# Side-chain edits in a minibinder against a bacterial response regulator

The target was a bacterial response regulator.

Target sequence: MAEAKPRVLVVDDDPDLLDLVQRSLSAYGFDVQTHTSALGVSNIVRASEPDFVLIDVNFPALKGDKVVGLARQYAPPGTRFILYSASDEAKLRSLAIASGADGYISKSVQGAELAQKLNAMRLKPRPASPNRNPSPVES

Starting binder sequence: SEVSRRLGERLDRILVRIERGEENPSHETITRLVEDALREAGSDLSPERFFIPEELELIRLVREAIDEYRRRHGQ

Backbone model:
Amino acid sequence: MAEAKPRVLVVDDDPDLLDLVQRSLSAYGFDVQTHTSALGVSNIVRASEPDFVLIDVNFPALKGDKVVGLARQYAPPGTRFILYSASDEAKLRSLAIASGADGYISKSVQGAELAQKLNAMRLKPRPASPNRNPSPVES
Amino acid sequence: SEVSRRLGERLDRILVRIERGEENPSHETITRLVEDALREAGSDLSPERFFIPEELELIRLVREAIDEYRRRHGQ
């Protein structure tokens, strides 16, 4: 029944947000690494091979949705890139589609609800599931 | 590398300043910054092989911002 802890890289330039998300997700069985810059994400993803990358959109210069396209080349195929931002939902959906992100989550989603969303993605049915419709980009 | 990381941070700040209208460096200035970083690192590599994707994208974005600034300020 017990499974290996999923690994999450959280990228955001707000250290208080990173601390909150790290504590919350760790309490729910995630192994969390944090990074405060859009720069260097490709190196971290290559080295740590996370299961999830939660990345903010609104960095000062290089925006997080751009980083998704850049960093994916260096990630294992199973890594899921999720935009995690305060931008409105329509904008986030559009950015996720354009960047090729696997999903998006509003920053209004925090704590237990955030963990629940990631767990739902982690616990998706195996390919032999009776449901033949693949999951859409989250939302 | 540490050298490329420092250049990336500098380019990030330059881009913000260009967008705020606080400066507009020349394309030659950007070329010199890139060449100086390669020289400091002792690298024979081309920029495409030395820098990580985020750093390369910042270089492109800065060059685009230089051109956009010039259009807006009649240069």
């Amino acid at each position: 029944m017990a499974e290996a802890k999923p690994r999450v890289l959280v990228v955001d330039d707000d250290p208080d947000l990173l601390d909150l998300v790290q504590r919350s997700l760790s309490a729910y069985g995630f192994d969390v690494q944090t990074h405060t810059s859009a720069l260097g994400v490709s190196n971290i993803v290559r080295a740590s091979e996370p299961d999830f990358v939660l990345i903010d959109v609104n960095f000062p210069a290089l925006k997080g949705d751009k980083v998704v396209g850049l960093a994916r080349q260096y990630a294992p195929p199973g890594t899921r890139f999720i935009l995690y931002s305060a931008s409105d939902e329509a904008k986030l959906r559009s950015l996720a589609i354009a960047s090729g992100a696997d999903g998006y989550i509003s920053k209004s989603v925090q704590g237990a609800e955030l963990a629940q969303k990631l767990n739902a993605m982690r616990l998706k049915p195996r390919p032999a599931s009776p449901n033949r419709n693949p999951s859409p980009v989250e939302s | 590398s540490e050298v490329s990381r420092r250049l990336g941070e500098r380019l990030d700040r330059i881009l913000v300043r260009i967008e705020r209208g606080e400066e507009n460096p020349s394309h030659e200035t950007i070329t010199r910054l890139v060449e100086d970083a390669l020289r400091e690192a002792g690298s024979d590599l081309s920029p495409e092989r030395f820098f990580i994707p985020e750093e390369l994208e910042l270089i492109r974005l800065v060059r685009e911002a230089i051109d956009e600034y010039r259009r807006r300020h009649g240069q």

All structures and changes in binding described here came from computation, not from experiment.

## Design 1: E9L

Leucine replaced E9, a residue in the binder's first helix that only grazed the target's L39. Predicted binding was far weaker, and the starting design remained the incumbent. The variant could not be placed reliably on the target, so its contacts offered no explanation for the loss.

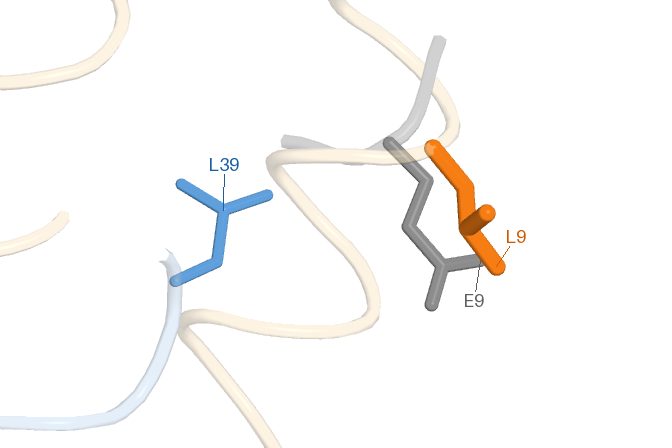
E9L beside target L39, with the variant overlaid on the incumbent's pose, the old side chain in gray, the new one in orange and the target residue in blue. In every panel, a dashed line is a polar contact in that particular model; some don't hold up in repeat predictions, and the text doesn't count them.

## Design 2: D12E

Binder D12, also in helix 1, rested against A61 in a target loop. Changing it to glutamate kept the charge and added one methylene group. The design scored far below the incumbent and had no dependable binding mode. In this background, even a conservative edit was apparently enough to unsettle the interface.

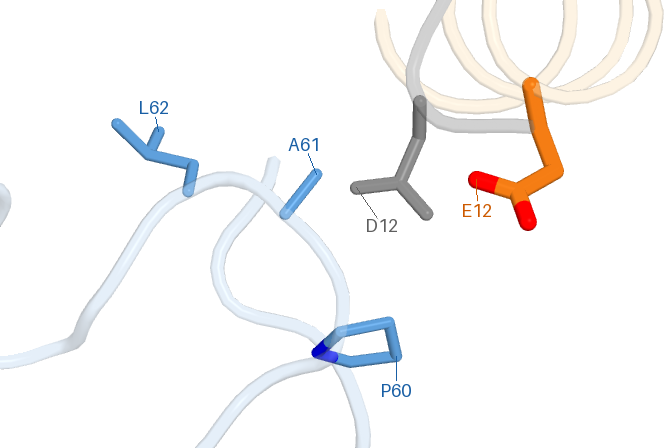
D12E overlaid on the incumbent's pose, near target P60, A61 and L62.

## Design 3: E57L

In binder helix 3, E57 lay against target L62, K66 and L70 and formed a salt bridge with K66. Substituting leucine gave a much poorer predicted binder, which was set aside. No credible complex emerged. Leucine might have suited the two target leucines, but it could not pair with the lysine's positive charge, a likely cause of the loss.

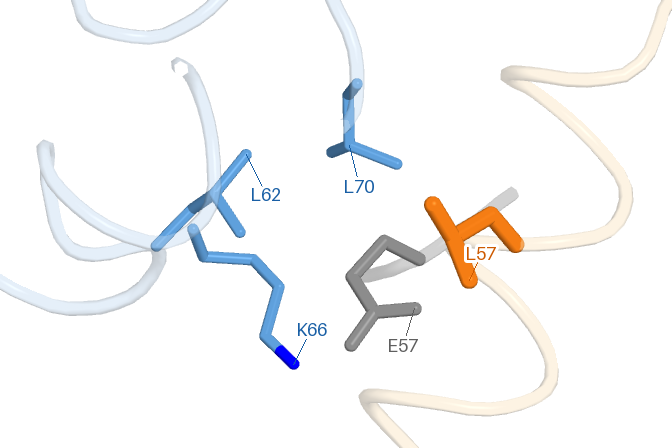
E57L superimposed on the incumbent's pose, with target L62, K66 and L70.

## Design 4: L61Y

Binder L61, in helix 3, made marginal contact with target L62 and was changed to tyrosine. Predicted binding became far weaker, leaving the incumbent unchanged. The variant's placement was uncertain, although a plausible reading was that a larger ring with a polar tip fitted this edge of the interface poorly.

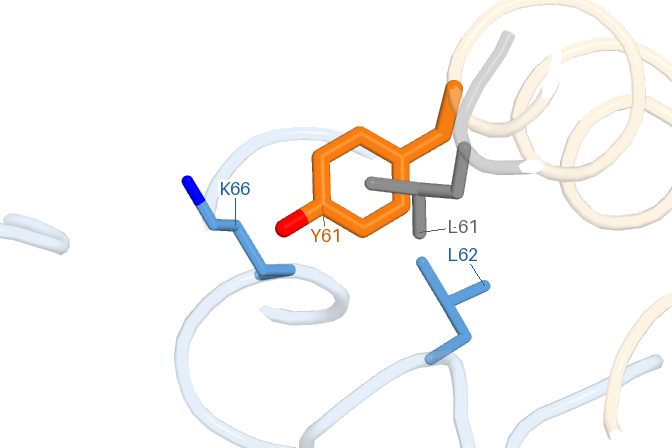
L61Y near target L62 and K66.

## Design 5: E19R

This edit reversed the charge of E19, a helix 1 residue that brushed target P60. The design scored above the incumbent and took its place. R19 formed a hydrogen bond to the backbone of target A61. Loops often leave backbone carbonyls exposed, and arginine probably helped by reaching one with a hydrogen-bond donor, which the glutamate side chain lacked.

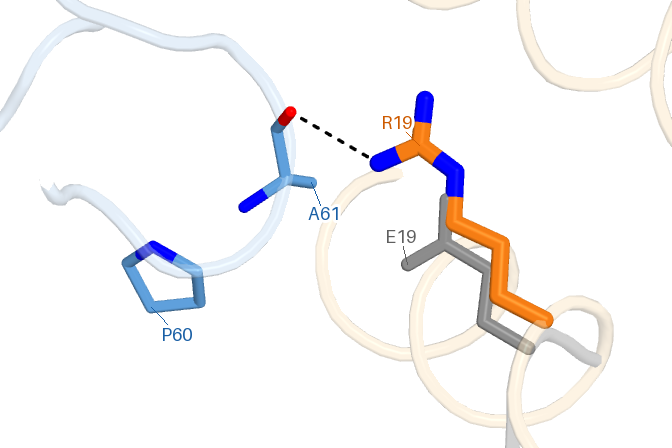
E19R beside target P60 and A61.

## Design 6: E57L

With R19 carried forward, leucine again replaced binder E57, which still touched target L62 and L70 and paired with K66. The result fell far below the incumbent and was not kept. Once more the binder had no well-defined position, suggesting that the added hydrogen bond in helix 1 could not make up for the salt bridge.

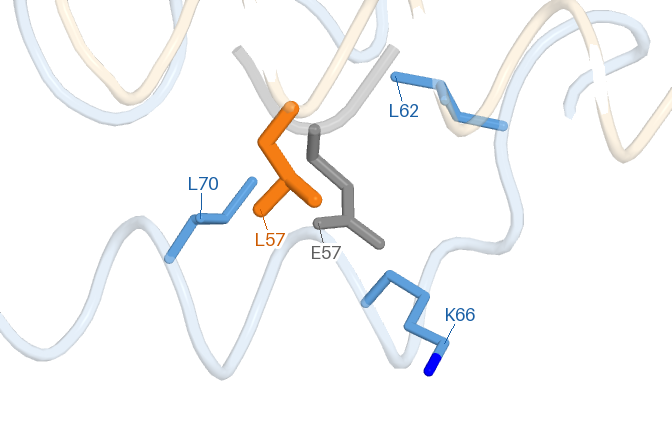
E57L with target L62, K66 and L70.

## Design 7: E55V

Valine replaced E55, a helix 3 residue with no consistent contact with the target. Predicted binding was stronger, and E19R/E55V became the incumbent.

V55 made no lasting contact either, but its neighbors' contacts changed. Binder E54 gained packing against target G40 and a hydrogen bond to its backbone. Meanwhile, binder I52, P53 and E54 lost packing against target G40, L70 and S42, respectively. The benefit was presumably indirect, perhaps a small shift that seated E54 better against the target loop.

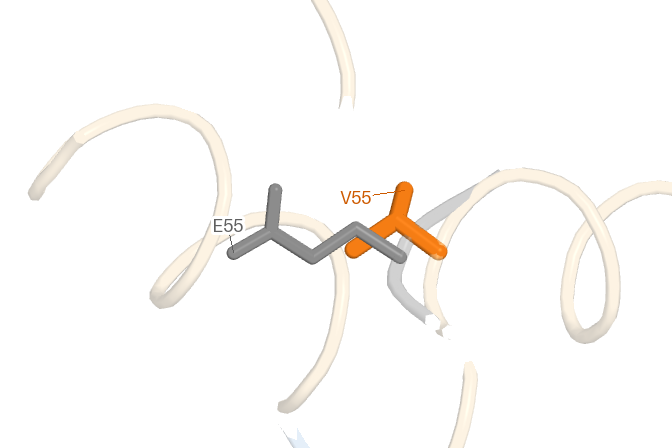
E55V, with no target residue close enough to be shown.

## Design 8: F51R

F51, in a binder loop, had no steady partner on the target and was changed to arginine. This was a poorer predicted binder, so phenylalanine stayed. The backbone of R51 formed a hydrogen bond to target N43, a gain that did not explain the decline. The aromatic ring may have supported the binder's own structure.

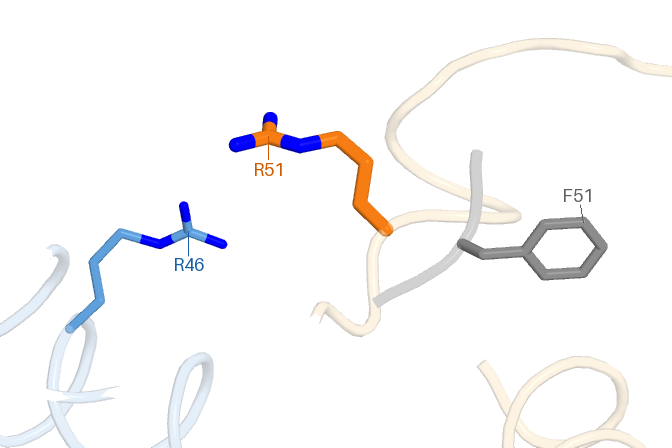
F51R near target R46.

## Design 9: E57K

Lysine reversed the charge of binder E57, which packed against target L62 and L70 and formed the salt bridge to K66. Predicted binding was much weaker, and the edit was dropped. No reliable bound arrangement was found. Repulsion from K66 may have contributed, but neutral leucine had also fared badly, pointing to the missing carboxylate as the common cause.

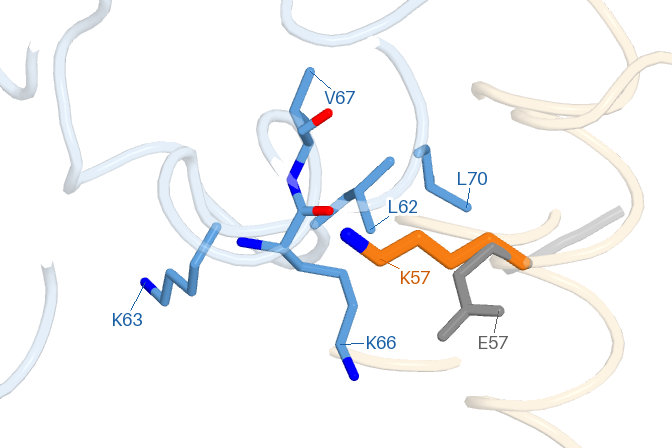
E57K overlaid on the incumbent's pose, among target L62, K63, K66, V67 and L70.

## Design 10: L61V

Binder L61, still only skimming target L62, was shortened to valine. The design scored below the incumbent and was discarded. V61 had no persistent target contact, and a close approach between binder R60 and target K66 also disappeared. Separating those like charges should have helped, so valine's shorter reach or lower helix propensity may have mattered more. Together with the tyrosine result, this suggested a preference for leucine's size and shape.

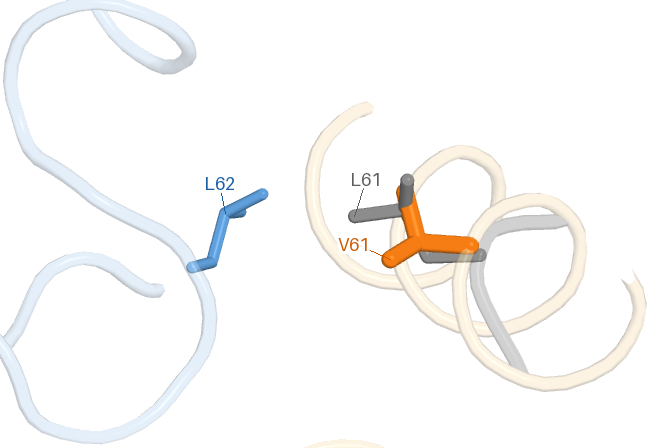
L61V near target L62.

## Design 11: D12E

Binder D12, which lay against target A61, was lengthened to glutamate, this time in the E19R/E55V background. The design was a better predicted binder and became the incumbent. E12 kept the contact with A61 and also reached target L39, spanning two loop segments.

The same edit had caused a large loss in the starting design. Its extra length probably became useful only once R19, V55 or both had settled the binder's position.

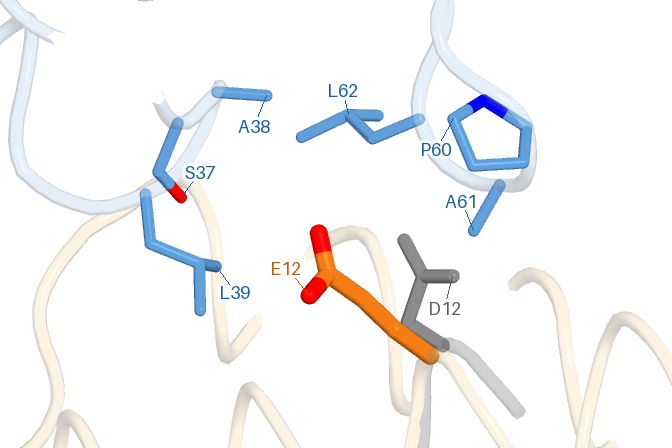
D12E with target S37, A38, L39, P60, A61 and L62.

## Design 12: R5Q

Glutamine replaced R5, a helix 1 residue in glancing contact with target L39. Predicted binding was essentially unchanged, and the incumbent kept its arginine. Q5 packed more fully against L39, but that contact apparently added little or was offset by the loss of arginine.

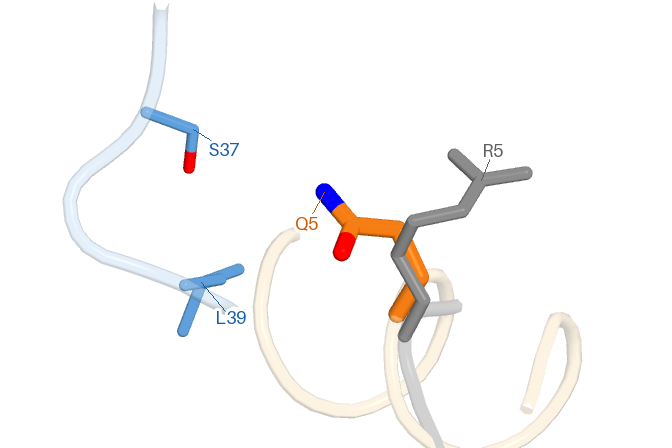
R5Q beside target S37 and L39.

## Design 13: V16A

V16, in binder helix 1, sat against the ring of target P60 and was trimmed to alanine. The variant scored below the incumbent, so valine was retained. A16 no longer made steady contact with the target. Valine's branched side chain had probably supplied nonpolar packing against the proline that a lone methyl group could not match.

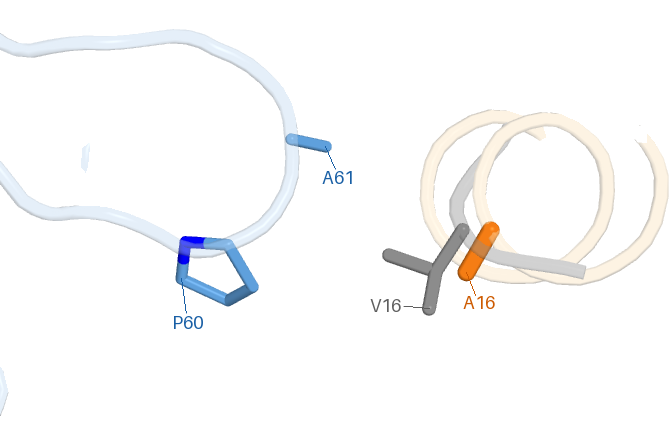
V16A beside target P60 and A61.

## Design 14: E54I

Binder E54, in helix 3, nestled against target L39, G40 and L62, with hydrogen bonds to the backbones of G40 and S42 and to the S42 side chain. When isoleucine replaced it, predicted binding was far weaker and the incumbent stood. The complex could not be modelled with confidence. Backbone NH groups near the start of a helix often welcome a carboxylate, and isoleucine likely left those of the target without a partner.

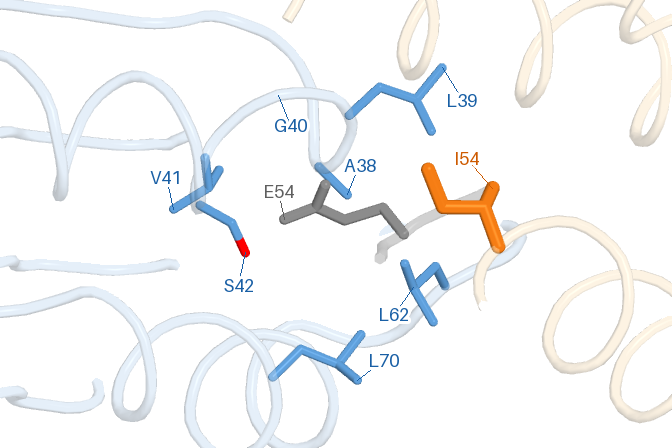
E54I superimposed on the incumbent's pose, with target A38 through S42, L62 and L70.

## Design 15: L15W

Binder L15, which contacted target A61 from helix 1, was enlarged to tryptophan. The result was a poorer predicted binder and was not carried forward.

W15 touched both P60 and A61, while binder P53 and L61 gained packing against target L70 and L62, respectively. However, binder E12 lost its contact with A61, V16 lost P60, and R19 lost its hydrogen bond to the target backbone. The bulky ring seemed to displace interactions worth more than those it added.

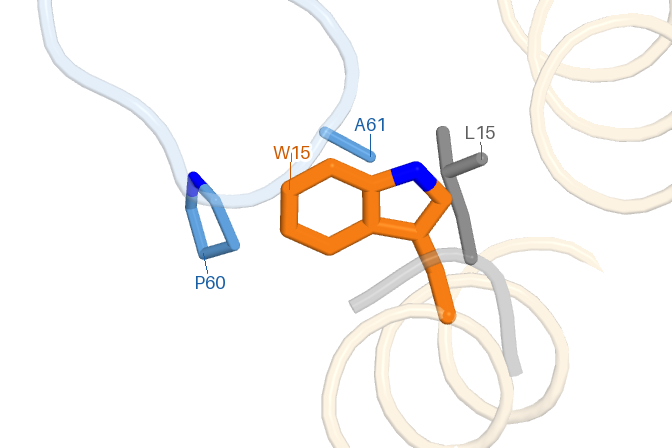
L15W beside target P60 and A61.

## Design 16: E54D

Aspartate kept the charge but shortened the reach of binder E54, which packed against target L39, G40 and L62 and hydrogen-bonded to G40 and S42. The design scored far below the incumbent.

D54 still bonded to the G40 backbone and the S42 side chain, but its other backbone bond moved from S42 to target V41. Glutamate's packing contacts vanished, and binder P53 lost contact with S42. Charge alone therefore seemed insufficient: glutamate probably combined a well-placed carboxylate with enough length to cover nearby nonpolar surface.

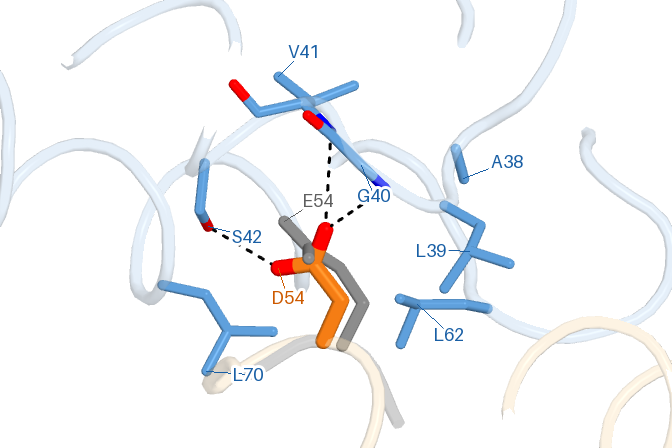
E54D with target A38 through S42, L62 and L70.

## The final design

The best design in the series was D12E/E19R/E55V, a far better predicted binder than the starting sequence, with a confidently modelled interface.

Final binder sequence: SEVSRRLGERLERILVRIRRGEENPSHETITRLVEDALREAGSDLSPERFFIPEVLELIRLVREAIDEYRRRHGQ

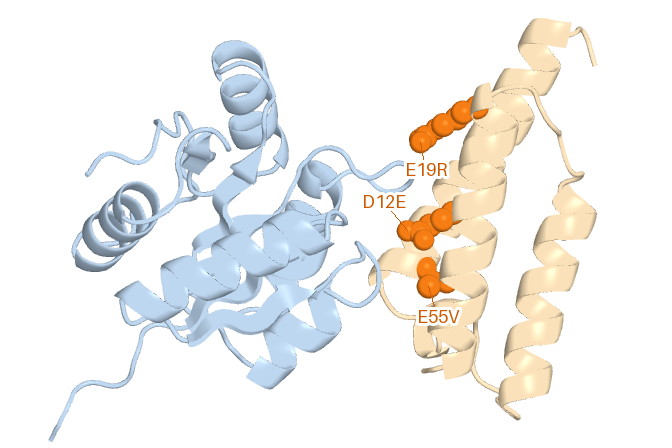
The whole final complex, with the target in pale blue, the binder in pale orange and the D12E/E19R/E55V side chains as orange spheres.

## What the target wanted from a binder

The predictions favored two glutamates on binder helix 3. E54 joined hydrogen bonds at target G40 and S42 with packing against L39 and L62, while E57 paired with target K66. A hydrophobic replacement at either position, a shorter acid at 54 or a positive charge at 57 each carried a large penalty. Around them, binder P53 lay against target S42 and Y74, and binder L58 against target L62, though neither position was varied.

On helix 1, the predictions favored medium-sized nonpolar residues, L15 and V16, against target A61 and P60, with R19 donating a hydrogen bond to that loop's backbone. Glutamate was preferred at binder position 12 only in the background containing R19 and V55.

Binder positions with little direct contact also mattered: valine was favored over glutamate at 55, phenylalanine over arginine at 51, and leucine over tyrosine or valine at 61. The predictions argued against trimming position 16 and against bulk at position 15, where new contacts came at the expense of neighboring ones.